# Side-chain changes in a minibinder against a MerR family regulator

The surface covered by the binder was a largely helical patch of a bacterial DNA-binding transcriptional regulator of the MerR family, where exposed tyrosines lay among threonines and basic side chains. All structures and changes in binding described here were computed from predicted complexes, and none was measured.

Target sequence: MEYTIRQVAEMVDLTTYTLRYYEKEGLLPFIERNEHGNRIFKDNDIEWVQLVCCLRDTGMPIAEIKDYVDLCRVGDETTEQRRQIILEHKLKVEQKIEKMKQSLVKINKKLKCYNNLTIKEETDVCNPNYKIND

Starting binder, 66 residues: MTPREQKVAEFREDVKTIIETGDEAGARPILEFMFKEMEGEGMTDEAAQLRREAEALLAEKARRAQ

Predicted structure:
Amino acid sequence: MEYTIRQVAEMVDLTTYTLRYYEKEGLLPFIERNEHGNRIFKDNDIEWVQLVCCLRDTGMPIAEIKDYVDLCRVGDETTEQRRQIILEHKLKVEQKIEKMKQSLVKINKKLKCYNNLTIKEETDVCNPNYKIND
Amino acid sequence: MTPREQKVAEFREDVKTIIETGDEAGARPILEFMFKEMEGEGMTDEAAQLRREAEALLAEKARRAQ
């Protein structure tokens, strides 16, 4: 299946300018052109774009993605180096997920406070800005 | 609406998308790439206007995130 840059941008919810910028920066090195000079994306190219988008969305800097792409262009001799880049990134993403889980615990505790608030209480004890006289 | 005005409206929507779909550090080089292409097409005044609009949108997004 062949896709235009506009179709690909729609598939990944980006602009064509974002995809053209990624290509300019060397993140999309395998995109072919037809006889009219227009970019032609194939199914394998879509998988590549989706990987780049995933790495960007999870916080990998463009320069690191380019290093990964450059290693891919070298060939099979860099397979272990490429594995290590992805492993290190996975570990960073897992750390972010754990931090978000801990934040969610605090949010859930606050929500339980509000869900347990009854009409008998004269003070909104879930509001940290309240004052009470003891 | 002229073809030039329609093209500017399309660029304006792209500015909004670029700003909304990424962080500021990622958005700025993409916006600059677009504005330089506009200038190369002879749309220098339109690019200058959209640069000002992009700065305003970035500032507004930063205020909402605080």

On helix 1 of the starting binder, F11 rested against target Y17, while D14, T17 and I18 gathered around target T15. On helix 2, P29 met target Y21, I30 spanned target Y17, T18 and Y21, and F33 lay across target Y17, R20, Y21 and K24. Binder M34 also touched target Y17, and binder E37 formed a salt bridge with target R20.

Each variant was made from, and compared with, the best design so far, called the parent. Changed positions always refer to the binder.

## The helical face over target T15, Y17 and Y21

Grafting M to D at position 34 onto the parent greatly loosened its predicted grip on the target. The methionine, on helix 2, had leaned on target Y17, and without it the binder could not be placed reliably. A short, charged aspartate probably made a poor substitute for a flexible nonpolar chain at this spot.

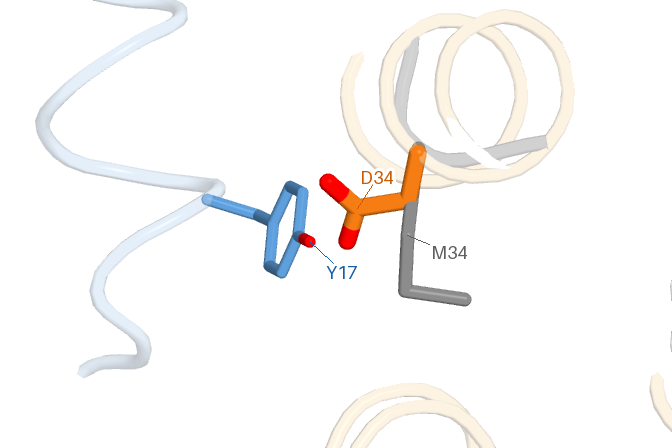
M to D at position 34 beside target Y17, with the variant laid onto the parent's pose and the old side chain in gray, the new one in orange and target residues in blue. Throughout, dashed lines are the polar contacts of just the one model drawn; some don't hold up in repeat predictions, and the text doesn't count them.

The model indicated that F to M at position 11, P to W at 29, M to F at 34 and E to Y at 37 together weakened the interface severely. No dependable pose emerged. The changes altered contacts with target Y17 and Y21 and removed the acid paired with target R20. Crowding by three new rings on helix 2 was plausible, but no single change could be blamed.

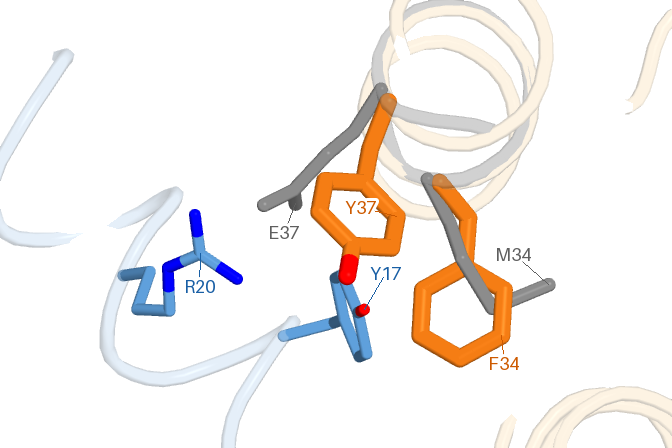
E to Y at position 37 and M to F at 34, laid onto the parent's pose near target Y17 and R20.

For binding the target, I to Y at position 18, P to L at 29, I to V at 30 and E to N at 37 were predicted to make the binder far inferior to the parent. The old residues had reached target T15, Y17, T18, R20 and Y21, whereas the variant's position was too uncertain to assign contacts. Asparagine could not have kept the salt bridge, although its share of the loss was unknown.

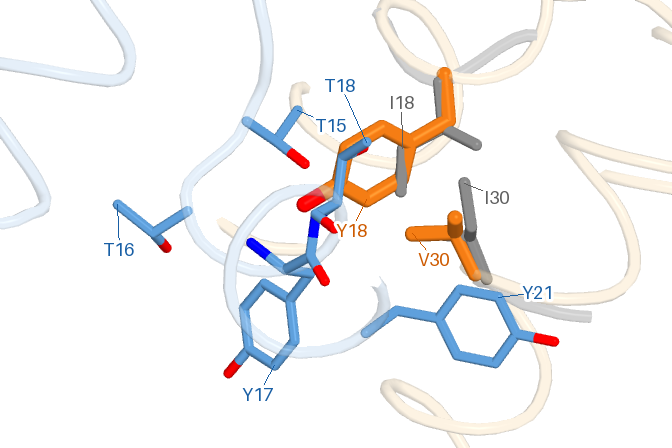
I to Y at position 18 and I to V at 30, laid onto the parent's pose near target T15, Y17, T18 and Y21.

## The end of helix 1

Introducing I to L at position 19 left the computed grip about the same. Neither side chain made lasting contact with the target, so exchanging one nonpolar isomer for the other had little to act on. The parent was kept.

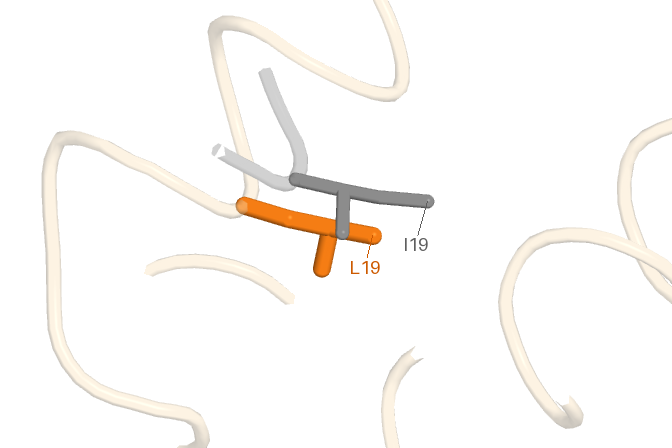
I to L at position 19, with no target residue near enough to be shown.

According to the model, E to R at position 20 strengthened the interface. The glutamate had no regular partner, whereas the arginine formed a salt bridge with D13 in a target loop. A long, positive side chain apparently suited this acidic edge of the site, and the variant became the parent.

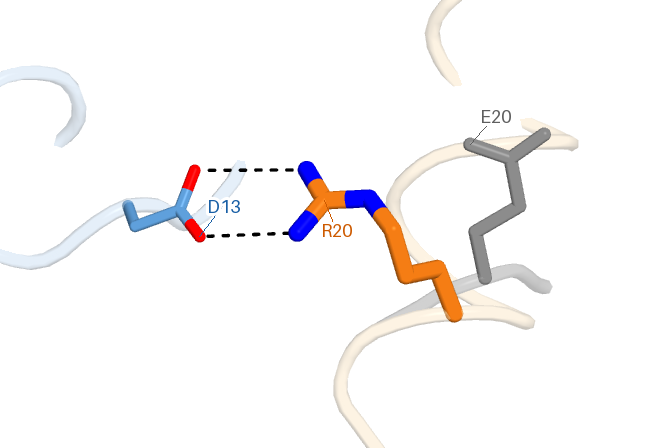
E to R at position 20 with target D13.

## Helix 2, the preceding loop and helix 3

As a partner for the target, the variant with F to R at position 33 was predicted to be far inferior to the parent. The phenylalanine had covered target Y17, R20, Y21 and K24, and no trustworthy pose was found after its replacement. Arginine presumably both removed a broad packing surface and brought positive charge close to two basic target residues.

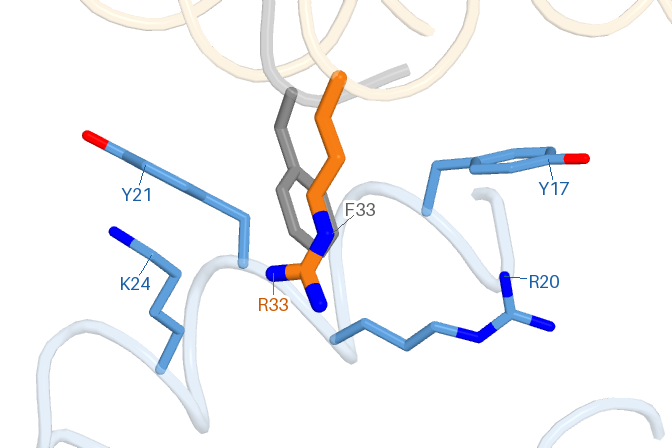
F to R at position 33 with target Y17, R20, Y21 and K24.

Grafting G to H at position 22, G to Q at 26, Q to E at 49 and K to R at 61 onto the parent improved its predicted grip. In the binder's loop, where glycine had made no stable contact, H22 lay against target T18 and R56 and hydrogen-bonded to target Y22. On helix 2, G26 had only grazed target R56, while Q26 reached target I62. Binder T21 also gained a backbone hydrogen bond to target R56.

Positions 49 and 61, on helix 3, stayed out of the interface. The two glycine replacements were thus the likelier contributors, though neither was tested alone. All four changes were carried forward.

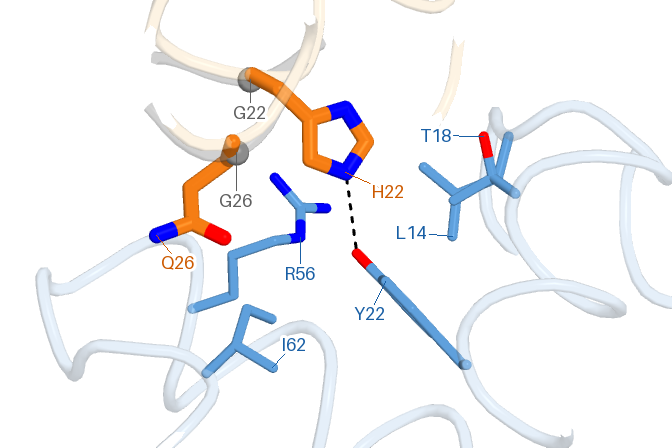
G to H at position 22 and G to Q at 26 with target T18, Y22, R56 and I62.

The model found that E to D at position 46 left the interface about as strong as before. This helix 3 residue engaged the target in neither form, and shortening it preserved its charge. The change was not retained.

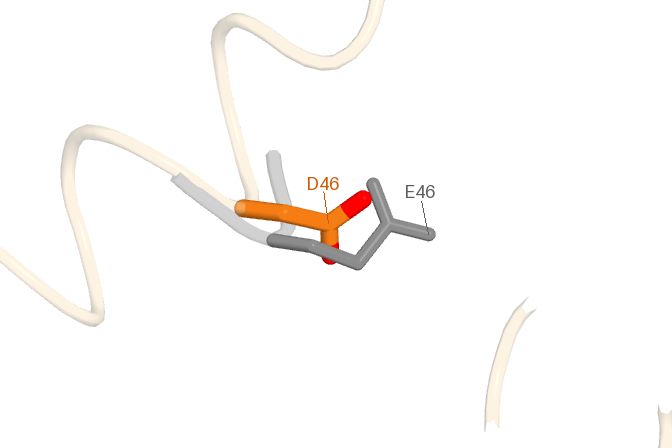
E to D at position 46, with no target residue close enough to appear.

In terms of binding, P to V at position 29 was expected to make the binder inferior to the parent. Both residues sat against target Y21, so the contacts did not explain the difference. Proline's ring may have fitted the tyrosine more closely or shaped this part of helix 2.

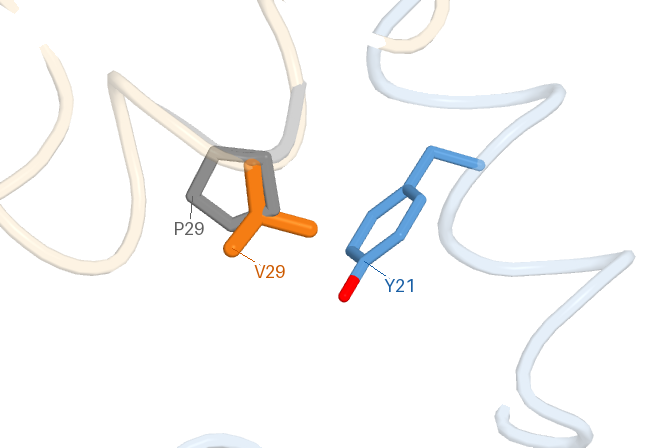
P to V at position 29 with target Y21.

Placing H to F at position 22 in the parent loosened its modelled grip. Phenylalanine touched target L14 and T18 but gave up the hydrogen bond to target Y22 and the contact with target R56. Nearby, binder R20 lost its salt bridge and binder T21 lost its hold on target L14 and R56. Histidine's polar ring therefore seemed to help position the whole segment.

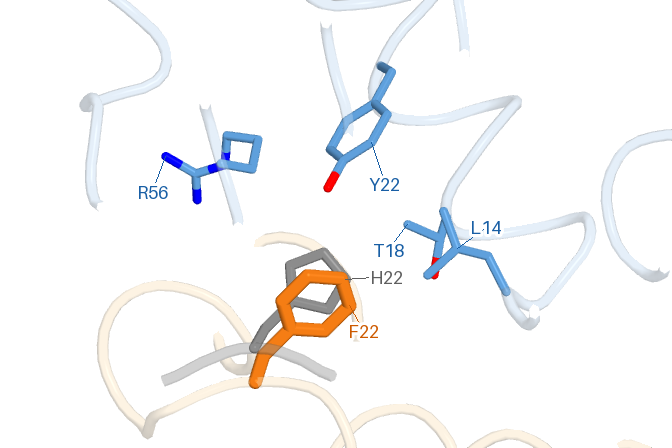
H to F at position 22 with target L14, T18, Y22 and R56.

## Both contact helices and the target's flanking loops

By the model's estimate, F to K at position 11, Q to M at 26, I to N at 30 and E to V at 37 weakened the interface. Binder K11 and N30 formed hydrogen bonds to target Y17 and T18, respectively, and binder M26 spread over target R56, P61 and I62. However, valine touched target R20 without a salt bridge, binder H22 left target T18, and binder F33 left target Y17. The new contacts apparently did not compensate, though the individual effects could not be separated.

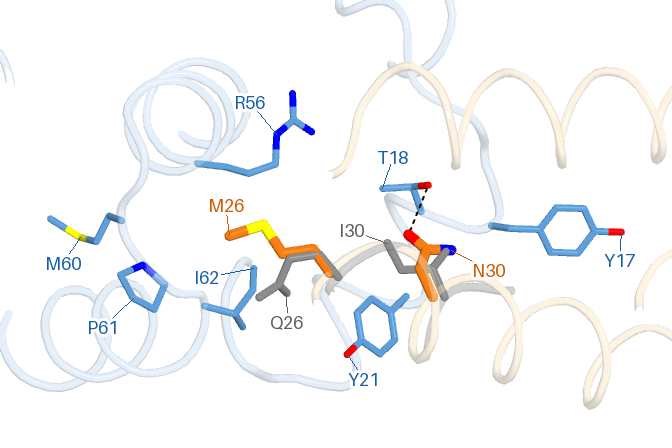
I to N at position 30 and Q to M at 26 with target T18, Y21, R56, P61 and I62.

Combining I to S at position 18, T to E at 21, H to W at 22 and I to F at 30 made the binder far inferior to the parent in predicted binding. Tryptophan reached target Y21, R56 and I62 but made no hydrogen bond to target Y22. Glutamate lost the threonine's contacts, and phenylalanine kept target Y21 but not T18. Although binder D14 and Q26 gained hydrogen bonds, the salt bridge to target D13 and the packing of binder T17 and P29 disappeared, suggesting a shift to a poorer fit.

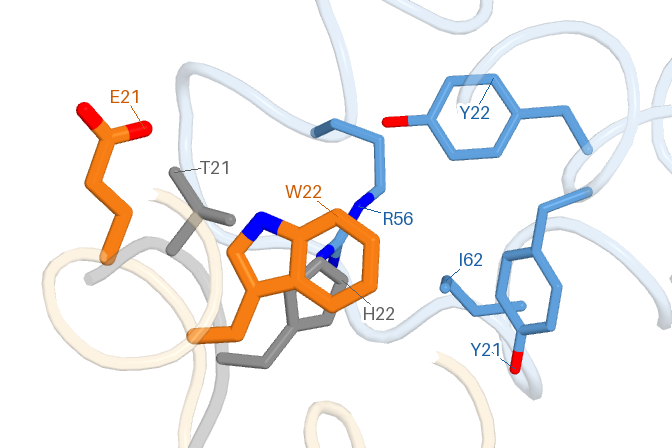
H to W at position 22 and T to E at 21 near target Y21, Y22, R56 and I62, with the parent laid onto the variant's pose.

Grafting T to D at position 21 alone onto the parent sharply loosened its computed grip. At the end of helix 1, aspartate still touched target L14, but the backbone hydrogen bond to target R56 was gone. A new bond from binder R20 to the backbone of target D13 did not make up for it. A charged group beside the leucine may have been costly and displaced the binder's main chain.

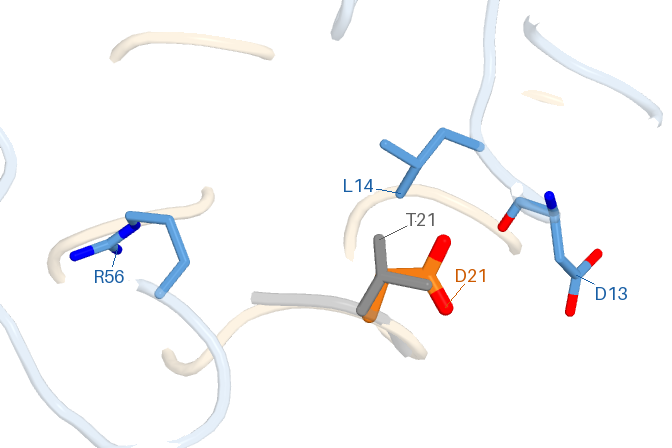
T to D at position 21 with target D13, L14 and R56.

The model suggested that D to H at position 14 left the strength of the interface essentially intact. Histidine kept the helix 1 contact with target T15 and added one with target Y17, while binder F33 lost touch with that tyrosine. Gain and loss may have cancelled, and the aspartate was kept.

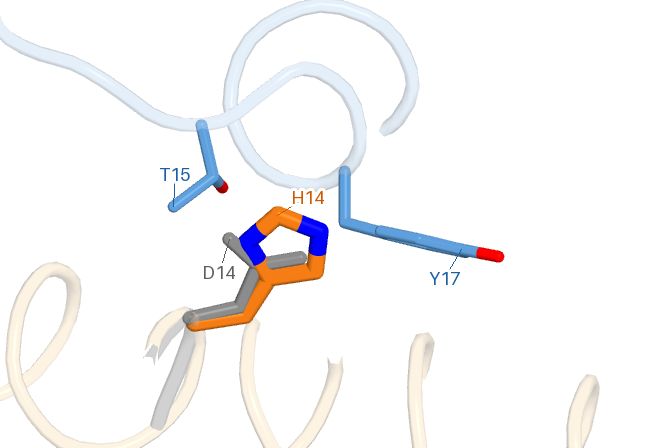
D to H at position 14 with target T15 and Y17.

In predicted affinity, R to Q at position 20 left the binder inferior to the parent. Glutamine, polar but neutral, made no persistent contact where arginine had paired with target D13. Together with the original glutamate, this pointed to positive charge and reach as the useful properties.

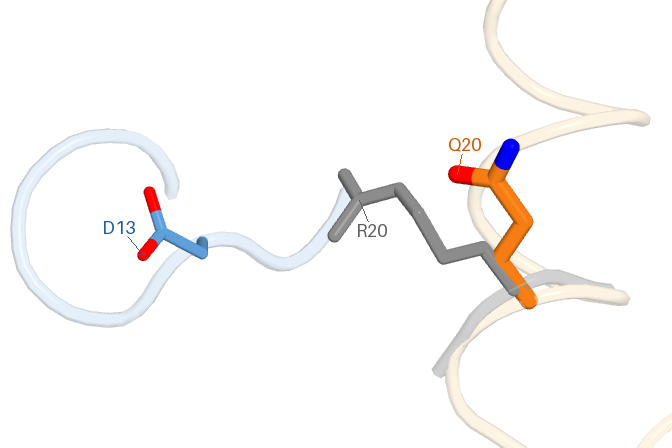
R to Q at position 20 with target D13.

## Contacts around target T15, Y17 and Y22

Adding F to L at position 11, D to K at 14, T to I at 21 and H to M at 22 to the parent greatly loosened its predicted grip. The replaced residues had engaged target Y17 and T15 on one side and target L14, T18, Y22 and R56 on the other. With both regions altered, no reliable arrangement was obtained, and the cause could not be narrowed further.

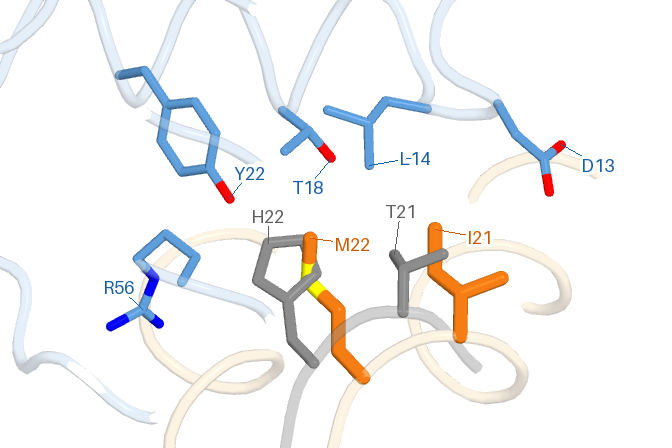
H to M at position 22 and T to I at 21 with target L14, T18, Y22 and R56.

In the model, F to Y at position 11, H to M at 22, G to K at 40 and R to A at 52 weakened the interface greatly. Tyrosine stayed against target Y17 and added a hydrogen bond, while positions 40 and 52 remained out of contact. Methionine kept only target T18 among the histidine's partners, and binder T21 lost target L14 and R56. The resemblance to the phenylalanine variant at position 22 implicated the loop, without isolating it.

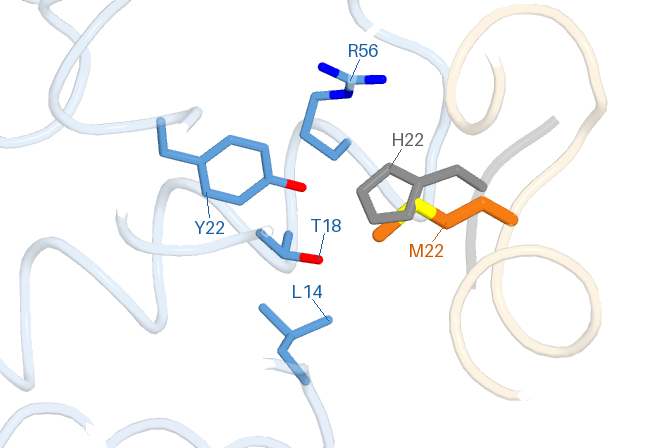
H to M at position 22 with target L14, T18, Y22 and R56.

For binding the target, F to D at position 11 was predicted to make the binder superior to the parent. Aspartate remained against target Y17 and hydrogen-bonded to it. Binder K7 gained its own hydrogen bond to that tyrosine, and binder D14 came into contact with it as binder F33 withdrew.

A small acceptor may have let helix 1 form a polar network around the tyrosine. Lysine and tyrosine at position 11 had also bonded to it, but among other changes that obscured their effects. This variant became the parent.

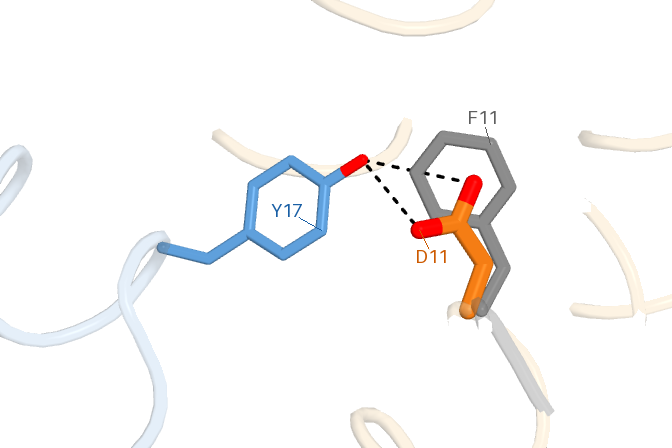
F to D at position 11 with target Y17.

Grafting D to G at position 14, D to N at 23, E to L at 41 and A to V at 54 onto that parent loosened its modelled grip by a wide margin. Only position 14 contacted the target, and glycine merely brushed target T15 where aspartate had rested on target T15 and Y17. Lost packing and a more flexible helix 1 were plausible causes, although indirect effects of the other changes remained possible.

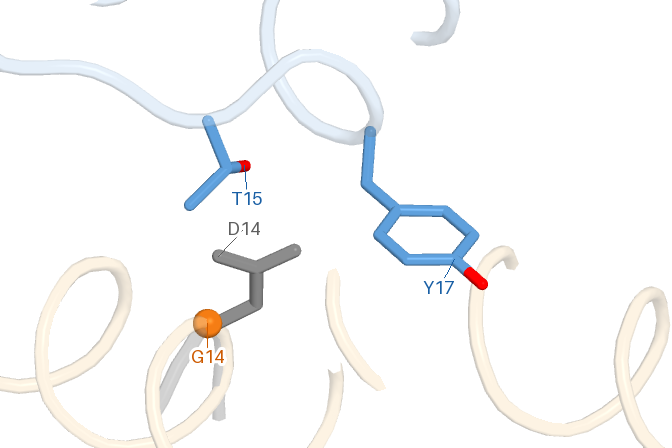
D to G at position 14 with target T15 and Y17.

## The interface as a whole

The best design of the series carried F to D at position 11, E to R at 20, G to H at 22, G to Q at 26, Q to E at 49 and K to R at 61. It was predicted to bind far better than the starting binder, and its interface was modelled with confidence.

Final binder sequence: MTPREQKVAEDREDVKTIIRTHDEAQARPILEFMFKEMEGEGMTDEAAELRREAEALLAERARRAQ

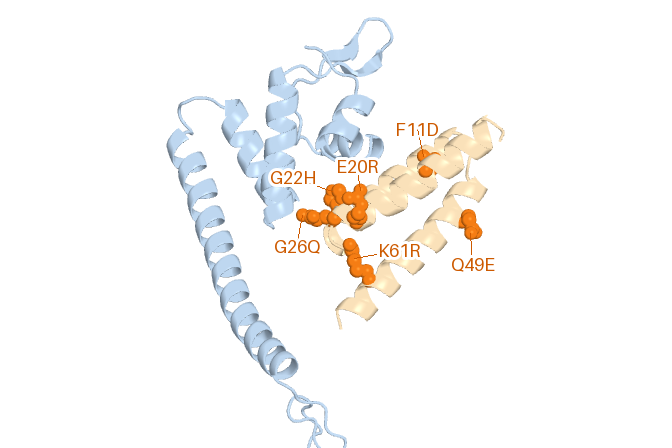
The final complex, with the target in pale blue, the binder in pale orange and the side chains that differ from the start as orange spheres.

The predictions favored a nonpolar core on binder helix 2, with P29 and I30 against target Y21, F33 across target R20, Y21 and K24, and M34 against target Y17. Beside this core, binder E37 paired with target R20 and binder Q26 reached target R56 and I62, although neither position was varied alone.

Around the core, they favored specific polar partners: aspartate at position 11, joined by binder K7, for target Y17; arginine at 20 for target D13; threonine at 21 for target L14 and R56; and histidine at 22 for target Y22. Position 14 accepted aspartate or histidine, and conservative changes away from the interface made little difference.

The predictions argued against arginine at position 33, aspartate at 21 or 34, valine at 29, a nonpolar replacement for the histidine at 22, and loss of the positive charge at 20.